Interviewer: The target is hydrogenase maturation factor HybG: MCIGIPGQICEIGPGNSALIEVSGAKRDVDLTLVGTHDENGHSRVGQWVLVHVGFAMSVIDEQEARETLEALHNMYEVEPDVGVLLYPEDHR

The starting minibinder is: DALYYYKYYYQEFKDRADGNEDYAKLVLRQMKSAFKTMKKNAKVVDDPKKKAMMKEAIKILENLGFDNIDEKPKEERYLLFFLLQVLLLIIVYN

The two are predicted to dock like this:
Amino acid sequence: MCIGIPGQICEIGPGNSALIEVSGAKRDVDLTLVGTHDENGHSRVGQWVLVHVGFAMSVIDEQEARETLEALHNMYEVEPDVGVLLYPEDHR
Amino acid sequence: DALYYYKYYYQEFKDRADGNEDYAKLVLRQMKSAFKTMKKNAKVVDDPKKKAMMKEAIKILENLGFDNIDEKPKEERYLLFFLLQVLLLIIVYN
């Protein structure tokens, strides 16, 4: 619930949307908070983000992404269901 | 409503964090990263409505001492994490 899942941005979509890869699965994410381009004007394609409830809440580097995924695997013993973590079951 | 939703998951978070120090450390790290990102990006976001909402959220959290989150008691930290997440959801989905 309060935890973000690392995902790597594959492409930028319309609006502030993007396609990310999370543990081998591609999902749509909202980039409103982090933006589609970094402070130097470069596209965020290829960069890593922490995803929470369908939006990217922060930008992380590859080392931080690996450490976070390792921690998640240790806590859950299996890879978490990204759909549940990204779009909680509330949820209608 | 969003507040009822977060109250339900806040109880699950507290139970897990109290029983798992590694989980609590990871959440703390991620919430600090999210706040830092919000402060950085509030300066460059193009949407004036989203920019204003981000600036107001930052002000609220700073007034509550989020920058000193490591020094706060456990219960206060959990409430600030909850508040940060509610504010982020409001910004993204409104």
């Amino acid at each position: 619930m309060c935890i973000g899942i690392p995902g790597q941005i594959c492409e930028i979509g319309p609006g502030n949307s993007a396609l990310i890869e999370v543990s081998g699965a591609k999902r749509d994410v909202d980039l409103t908070l982090v933006g589609t381009h970094d402070e130097n004007g470069h596209s965020r394609v290829g960069q890593w983000v922490l995803v929470h409830v369908g939006f990217a809440m922060s930008v992380i580097d590859e080392q931080e992404a690996r450490e976070t995924l390792e921690a998640l695997h240790n806590m859950y013993e299996v890879e978490p269901d990204v759909g549940v973590l990204l779009y909680p079951e509330d949820h209608r | 409503d969003a507040l009822y939703y977060y109250k339900y998951y806040y109880q699950e978070f507290k139970d897990r964090a109290d029983g798992n120090e590694d989980y609590a450390k990871l959440v703390l790290r991620q919430m600090k990263s999210a706040f830092k990102t919000m402060k950085k990006n509030a300066k460059v976001v193009d949407d004036p409505k989203k920019k204003a909402m981000m600036k107001e959220a930052i002000k609220i959290l700073e007034n509550l001492g989020f920058d000193n989150i490591d020094e706060k008691p456990k219960e206060e930290r959990y409430l600030l994490f909850f508040l940060l997440q509610v504010l982020l959801l409001i910004i993204v989905y409104n």

Designer: All structures and outcomes here are computed predictions about the interface, not measurements.

Interviewer: If our first reference, the starting design, acquires Ile91Met and Val92Trp, which way does binding move?

Designer: Downward, the prediction says. The larger Trp92 keeps valine's contacts and adds target Thr32, but Met91 loses isoleucine's hold on target Leu33, which may outweigh that gain.

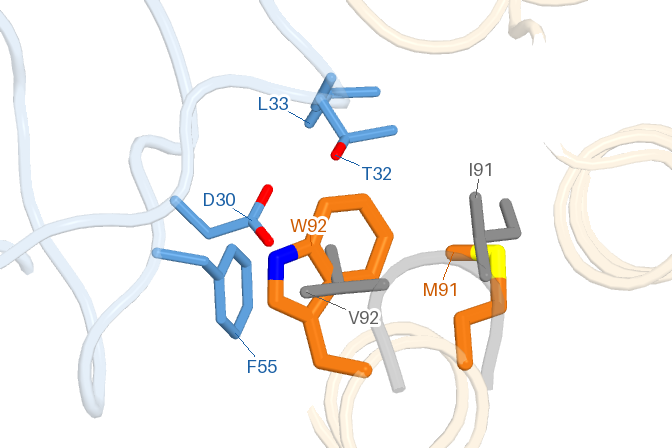
Val92Trp and Ile91Met beside target Asp30, Thr32, Leu33 and Phe55, with old side chains gray, new ones orange and target residues blue. Only one of the repeated predictions is pictured each time, with dashes for its possible hydrogen bonds; the text follows the consensus of the predictions, so the two can differ.

Interviewer: I need a binder at least as good as the reference. Does Tyr9Leu with Tyr10Thr, Lys40Asn and Val92Phe qualify?

Designer: No, it is predicted to fall short. Contact with target Met1 passes from position 9 to Thr10. Phe92 keeps target Phe55 but loses Asp30 and Leu33. The binder also shifts, so blame is hard to assign.

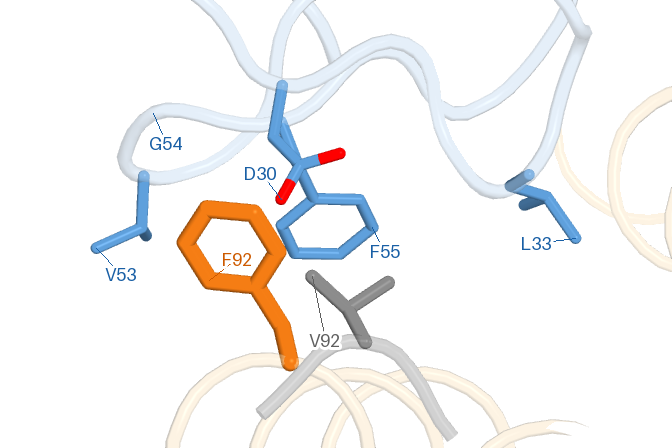
Val92Phe near target Asp30, Leu33 and Phe55.

Interviewer: Do Phe13Trp, Tyr23Val, Leu26Phe and Met31Ile cost us anything?

Designer: Yes, predicted binding drops. Trp13 and Phe26 reach more of the target, but Val23 loses target Ile3 and Ile31 loses target Met57. The binder sits differently, perhaps to accommodate the larger rings.

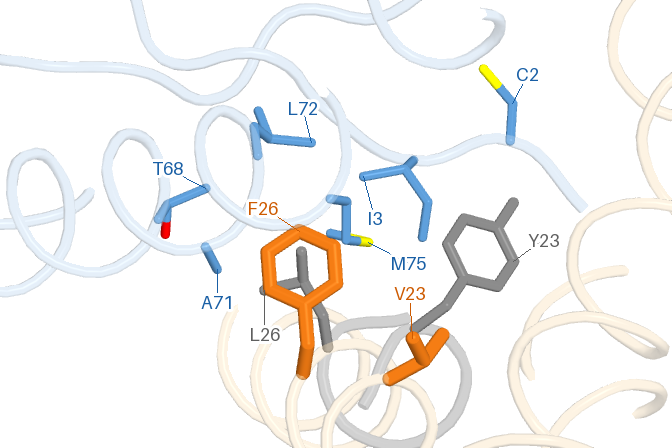
Leu26Phe and Tyr23Val near target Ile3, Thr68, Leu72 and Met75.

Interviewer: Tighter or looser after Thr37Asn and Leu89Gln?

Designer: Tighter, as modelled, so this becomes the reference. Asn37 stays against target Ser58, and its amide adds a hydrogen bond to the target's Val59 backbone. Gln89 keeps target Phe55 but releases Val53, while binder Gln85 gains a bond to the target's Cys2 backbone. The new bonds may explain the gain, though neither substitution is tested alone.

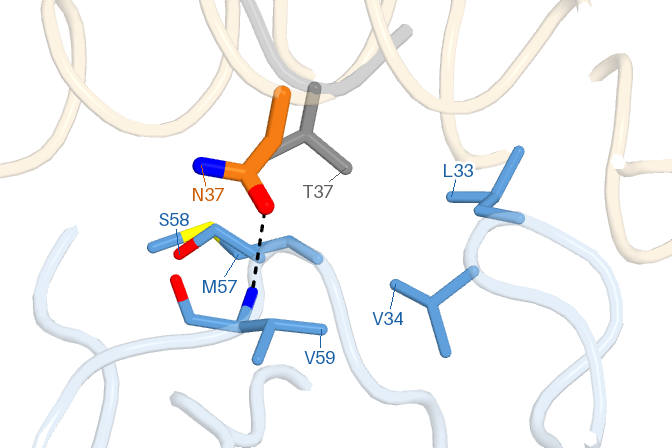
Thr37Asn beside target Met57, Ser58 and Val59.

Interviewer: Would Gln30His with Asn37His bind weaker than the reference, or stronger?

Designer: Weaker is the expectation. Gln30 and Asn37 hydrogen-bond to the target backbone at Gly4 and Val59, and the histidines lose both bonds. His30 bonds to target Glu64 and Thr68 instead, apparently without compensating.

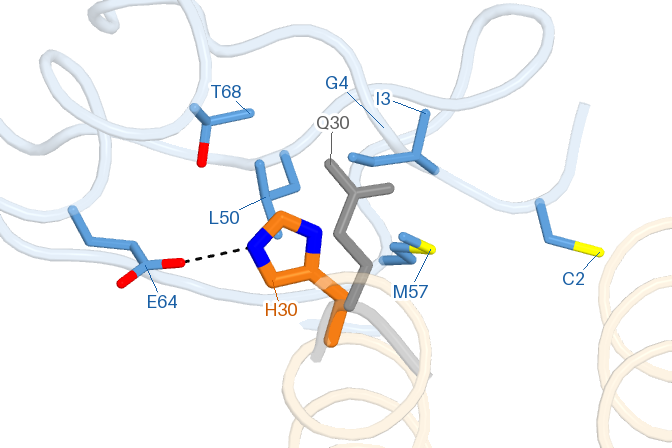
Gln30His among target Gly4, Leu50, Glu64 and Thr68.

Interviewer: Is binding enhanced by Tyr9Gln and Tyr93Leu?

Designer: No, predicted binding is essentially unaltered. Position 9 only grazes target Met1 either way. Leu93 gives up tyrosine's contact with target Phe55 and its bond to the Val53 backbone, suggesting these are dispensable. The reference stays.

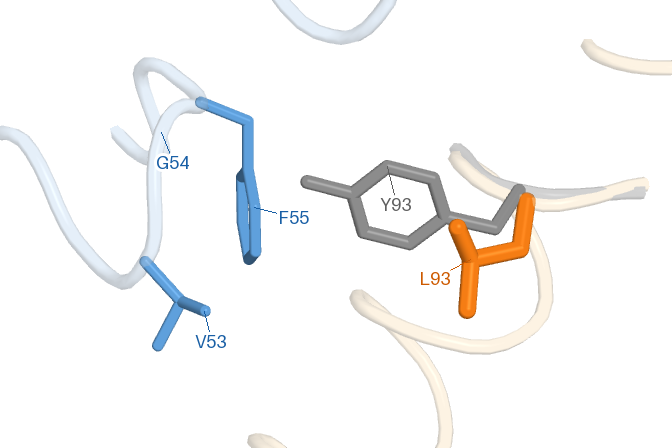
Tyr93Leu beside target Val53 and Phe55.

Interviewer: Suppose the reference acquires Arg16Tyr and Arg29Leu. Where does binding go?

Designer: It stays flat in the prediction, so neither is kept. Tyr16 gains contact with target Glu79, while Leu29 loses only a faint brush with target Glu67 and Thr68.

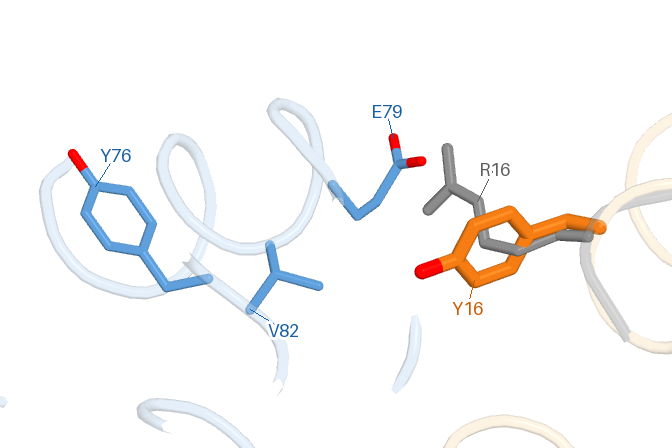
Arg16Tyr near target Tyr76, Glu79 and Val82.

Interviewer: Does Tyr9Glu with Lys50Ile at least match the reference?

Designer: Yes, and it is predicted to surpass it, so both carry forward. Glu9 still only skims target Met1, and Ile50 rests against target Thr32 as lysine does. The contacts don't explain this gain.

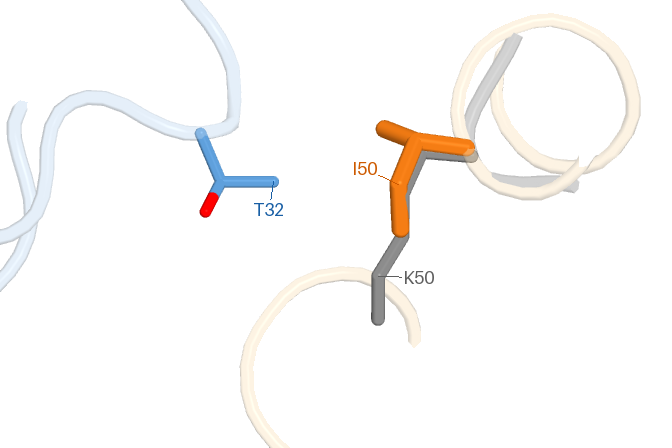
Lys50Ile beside target Thr32.

Interviewer: Is there a cost to Asp1Ser, Tyr6Arg, Gly19Arg and Asn41Arg?

Designer: No, computed binding improves, making this the reference. Arg19 forms a salt bridge with target Glu79, which glycine cannot do. Arg41 keeps target Val34, adds Leu33, and trades a hydrogen bond with target Arg44 for one with the Thr32 backbone. Ser1 and Arg6 make no lasting contact, so positions 19 and 41 are the likelier contributors, though this step doesn't separate them.

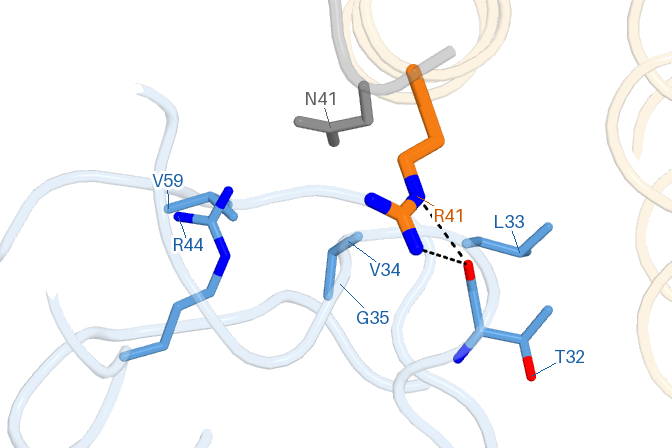
Asn41Arg near target Thr32, Leu33, Val34 and Arg44.

Interviewer: Tighter or looser with Val92His and Tyr93Met?

Designer: Neither, as modelled, and the reference stands. His92 keeps target Leu33 and Phe55 and turns the Asp30 contact into a hydrogen bond. Met93 loses the bond to target Val53, again with no net penalty.

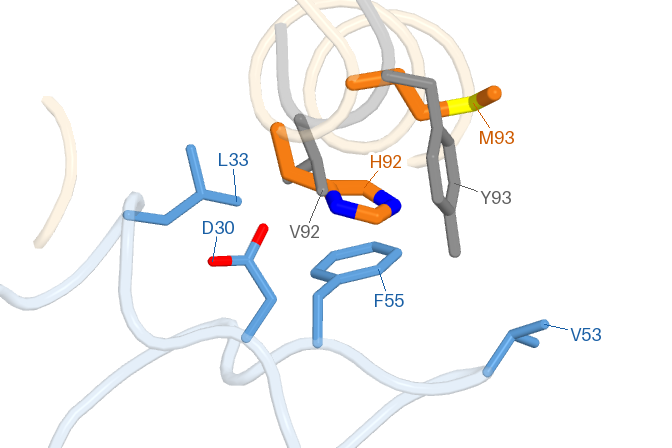
Val92His and Tyr93Met beside target Asp30, Leu33, Val53 and Phe55.

Interviewer: Would Val27Arg, Met31Arg, Ile50Met and Ile91Thr make binding weaker or stronger?

Designer: Weaker, by prediction. Arg31 swaps methionine's contact with target Met57 for a bond to the Cys2 backbone, and Arg27 hardly reaches the target. Met50 and Thr91 keep their partners, but binder Arg16 loses a salt bridge with target Glu79. Placing charges beside a largely nonpolar patch may be the problem.

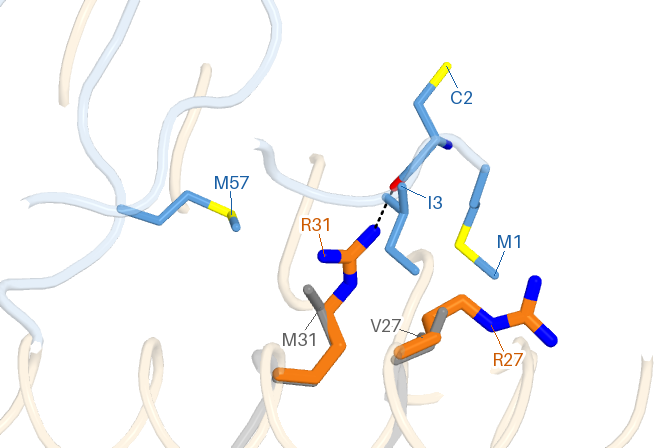
Met31Arg and Val27Arg near target Met1, Cys2, Ile3 and Met57.

Interviewer: Do Phe13Leu, Asn20Tyr, Asn37Val and Leu88Tyr enhance binding?

Designer: No, it is computed to be about the same, so none is kept. Leu13 loosens contact with target Cys2, and Val37 cannot make asparagine's bonds to the target backbone. Tyr20 gains a hydrogen bond to target Glu79, and Tyr88 retains target Leu33, Phe55 and Met57. Gains and losses may cancel.

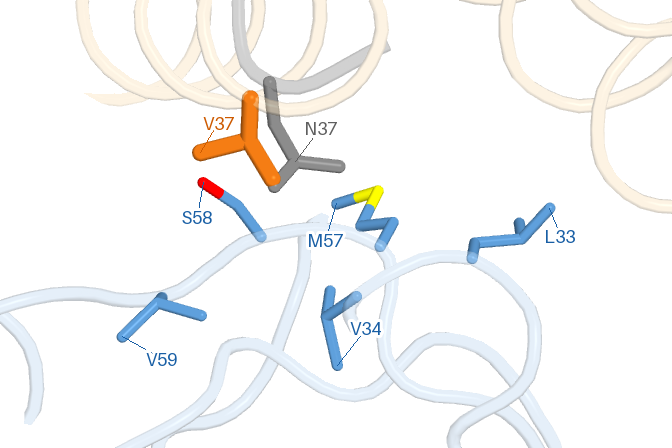
Asn37Val beside target Leu33, Met57 and Ser58.

Interviewer: If the reference takes on Ile50Thr and Leu88Ile, which way does binding move?

Designer: Downward, in the prediction. The smaller Thr50 nearly loses target Thr32. Ile88 keeps target Leu33 and Phe55 but misses Met57, perhaps because it branches closer to the backbone than leucine. Binder Gln85 also lets go of target Cys2.

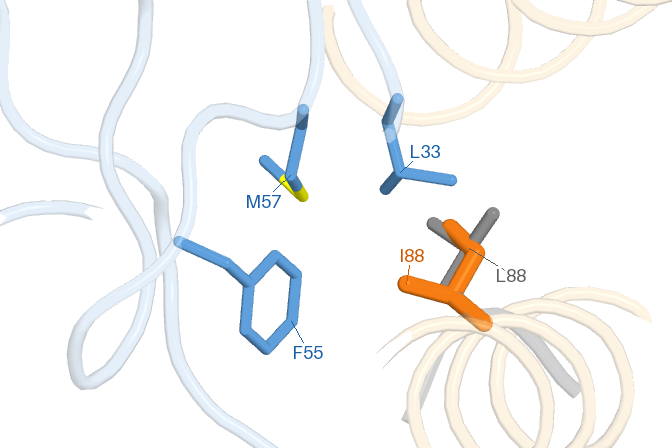
Leu88Ile beside target Leu33, Phe55 and Met57.

Interviewer: Is a variant with Asp22Leu, Met31Ile, Ser33Ala and Ile91Lys at least as good as the reference?

Designer: No, it is predicted to fall far short. Ile31 loses target Met57, Ala33 lacks the hydroxyl that bonds to target Ser58, and Lys91 leaves target Leu33. Leu22 gains target Ala71, apparently too little to offset losses across two binder helices.

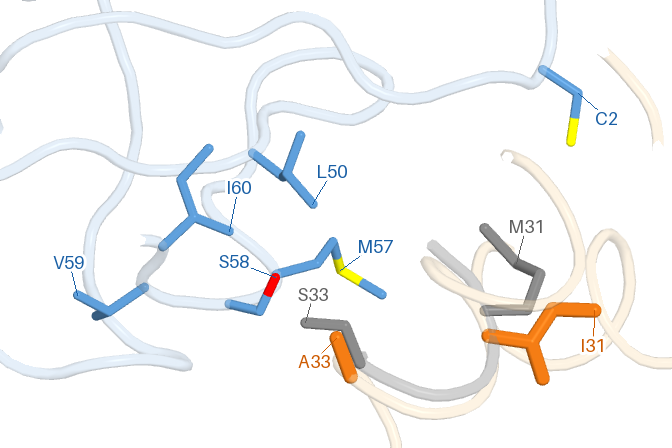
Ser33Ala and Met31Ile near target Met57 and Ser58.

Interviewer: Do we pay anything for Leu26Ala, Ala34Ser, Gln89His and Ile91Tyr?

Designer: Yes, predicted binding falls sharply. Leu26 nestles among target Ile3, Thr68, Leu72 and Met75, whereas alanine only grazes Ile3, probably leaving a gap. Tyr91 loses target Leu33, His89 moves from target Phe55 to Val53, and Ser34 settles against target Met57. The damage could be shared.

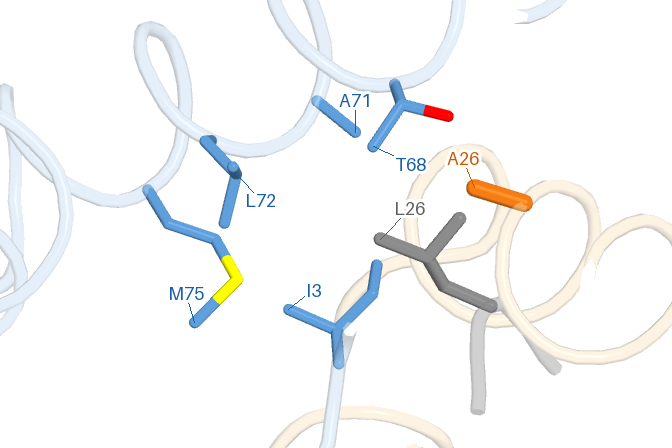
Leu26Ala among target Ile3, Thr68, Leu72 and Met75.

Interviewer: Tighter or looser after Asp22Asn and Leu88Gln?

Designer: Neither, by prediction, so the reference stays. Position 22 still just brushes target Met75. Gln88 keeps leucine's contacts with target Leu33, Phe55 and Met57, suggesting that reach matters more here than being strictly nonpolar.

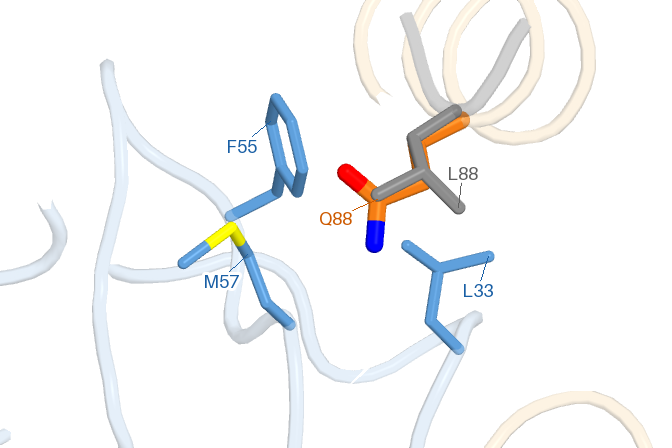
Leu88Gln beside target Leu33, Phe55 and Met57.

Interviewer: Which design comes out best overall?

Designer: The one carrying Asp1Ser, Tyr6Arg, Tyr9Glu, Gly19Arg, Thr37Asn, Asn41Arg, Lys50Ile and Leu89Gln, predicted to bind far better than the start. Its sequence is: SALYYRKYEYQEFKDRADRNEDYAKLVLRQMKSAFKNMKKRAKVVDDPKIKAMMKEAIKILENLGFDNIDEKPKEERYLLFFLLQVLLQIIVYN

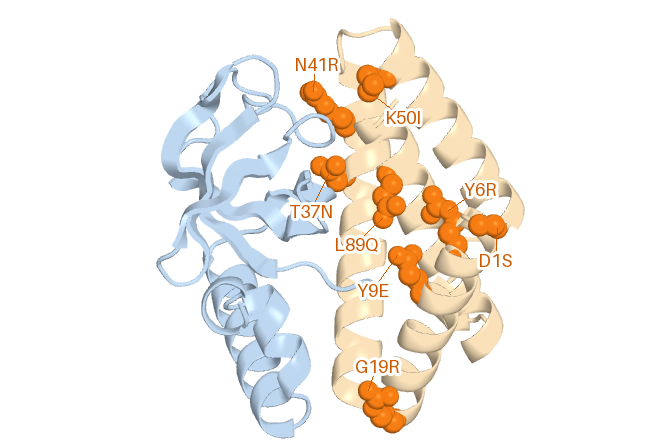
The final complex, with the target pale blue, the binder pale orange and side chains that differ from the start as orange spheres.

Interviewer: What does this target want from a binder?

Designer: The predictions favor well-fitted nonpolar side chains: Tyr23 and Leu26 against target Ile3 and Met75, Met31 against target Met57, Ile50 against target Thr32, and Ile91 against target Leu33. Position 88 seems to need to reach target Met57, as leucine, tyrosine and glutamine all do.

Around these, they favor polar groups that bond to the target backbone, from Gln30, Asn37, Arg41 and Gln85, although valine at 37 is tolerated in one combination. Ser33 offers a hydroxyl to target Ser58, and Arg16 and Arg19 complement the target's acidic Glu79. Position 93 looks flexible.

They disfavor designs that put alanine or phenylalanine at 26, histidines at 30 and 37, or tryptophan or phenylalanine at 92, and those that replace Met31 or Ile91. Every step combines substitutions, so these individual preferences remain inferences.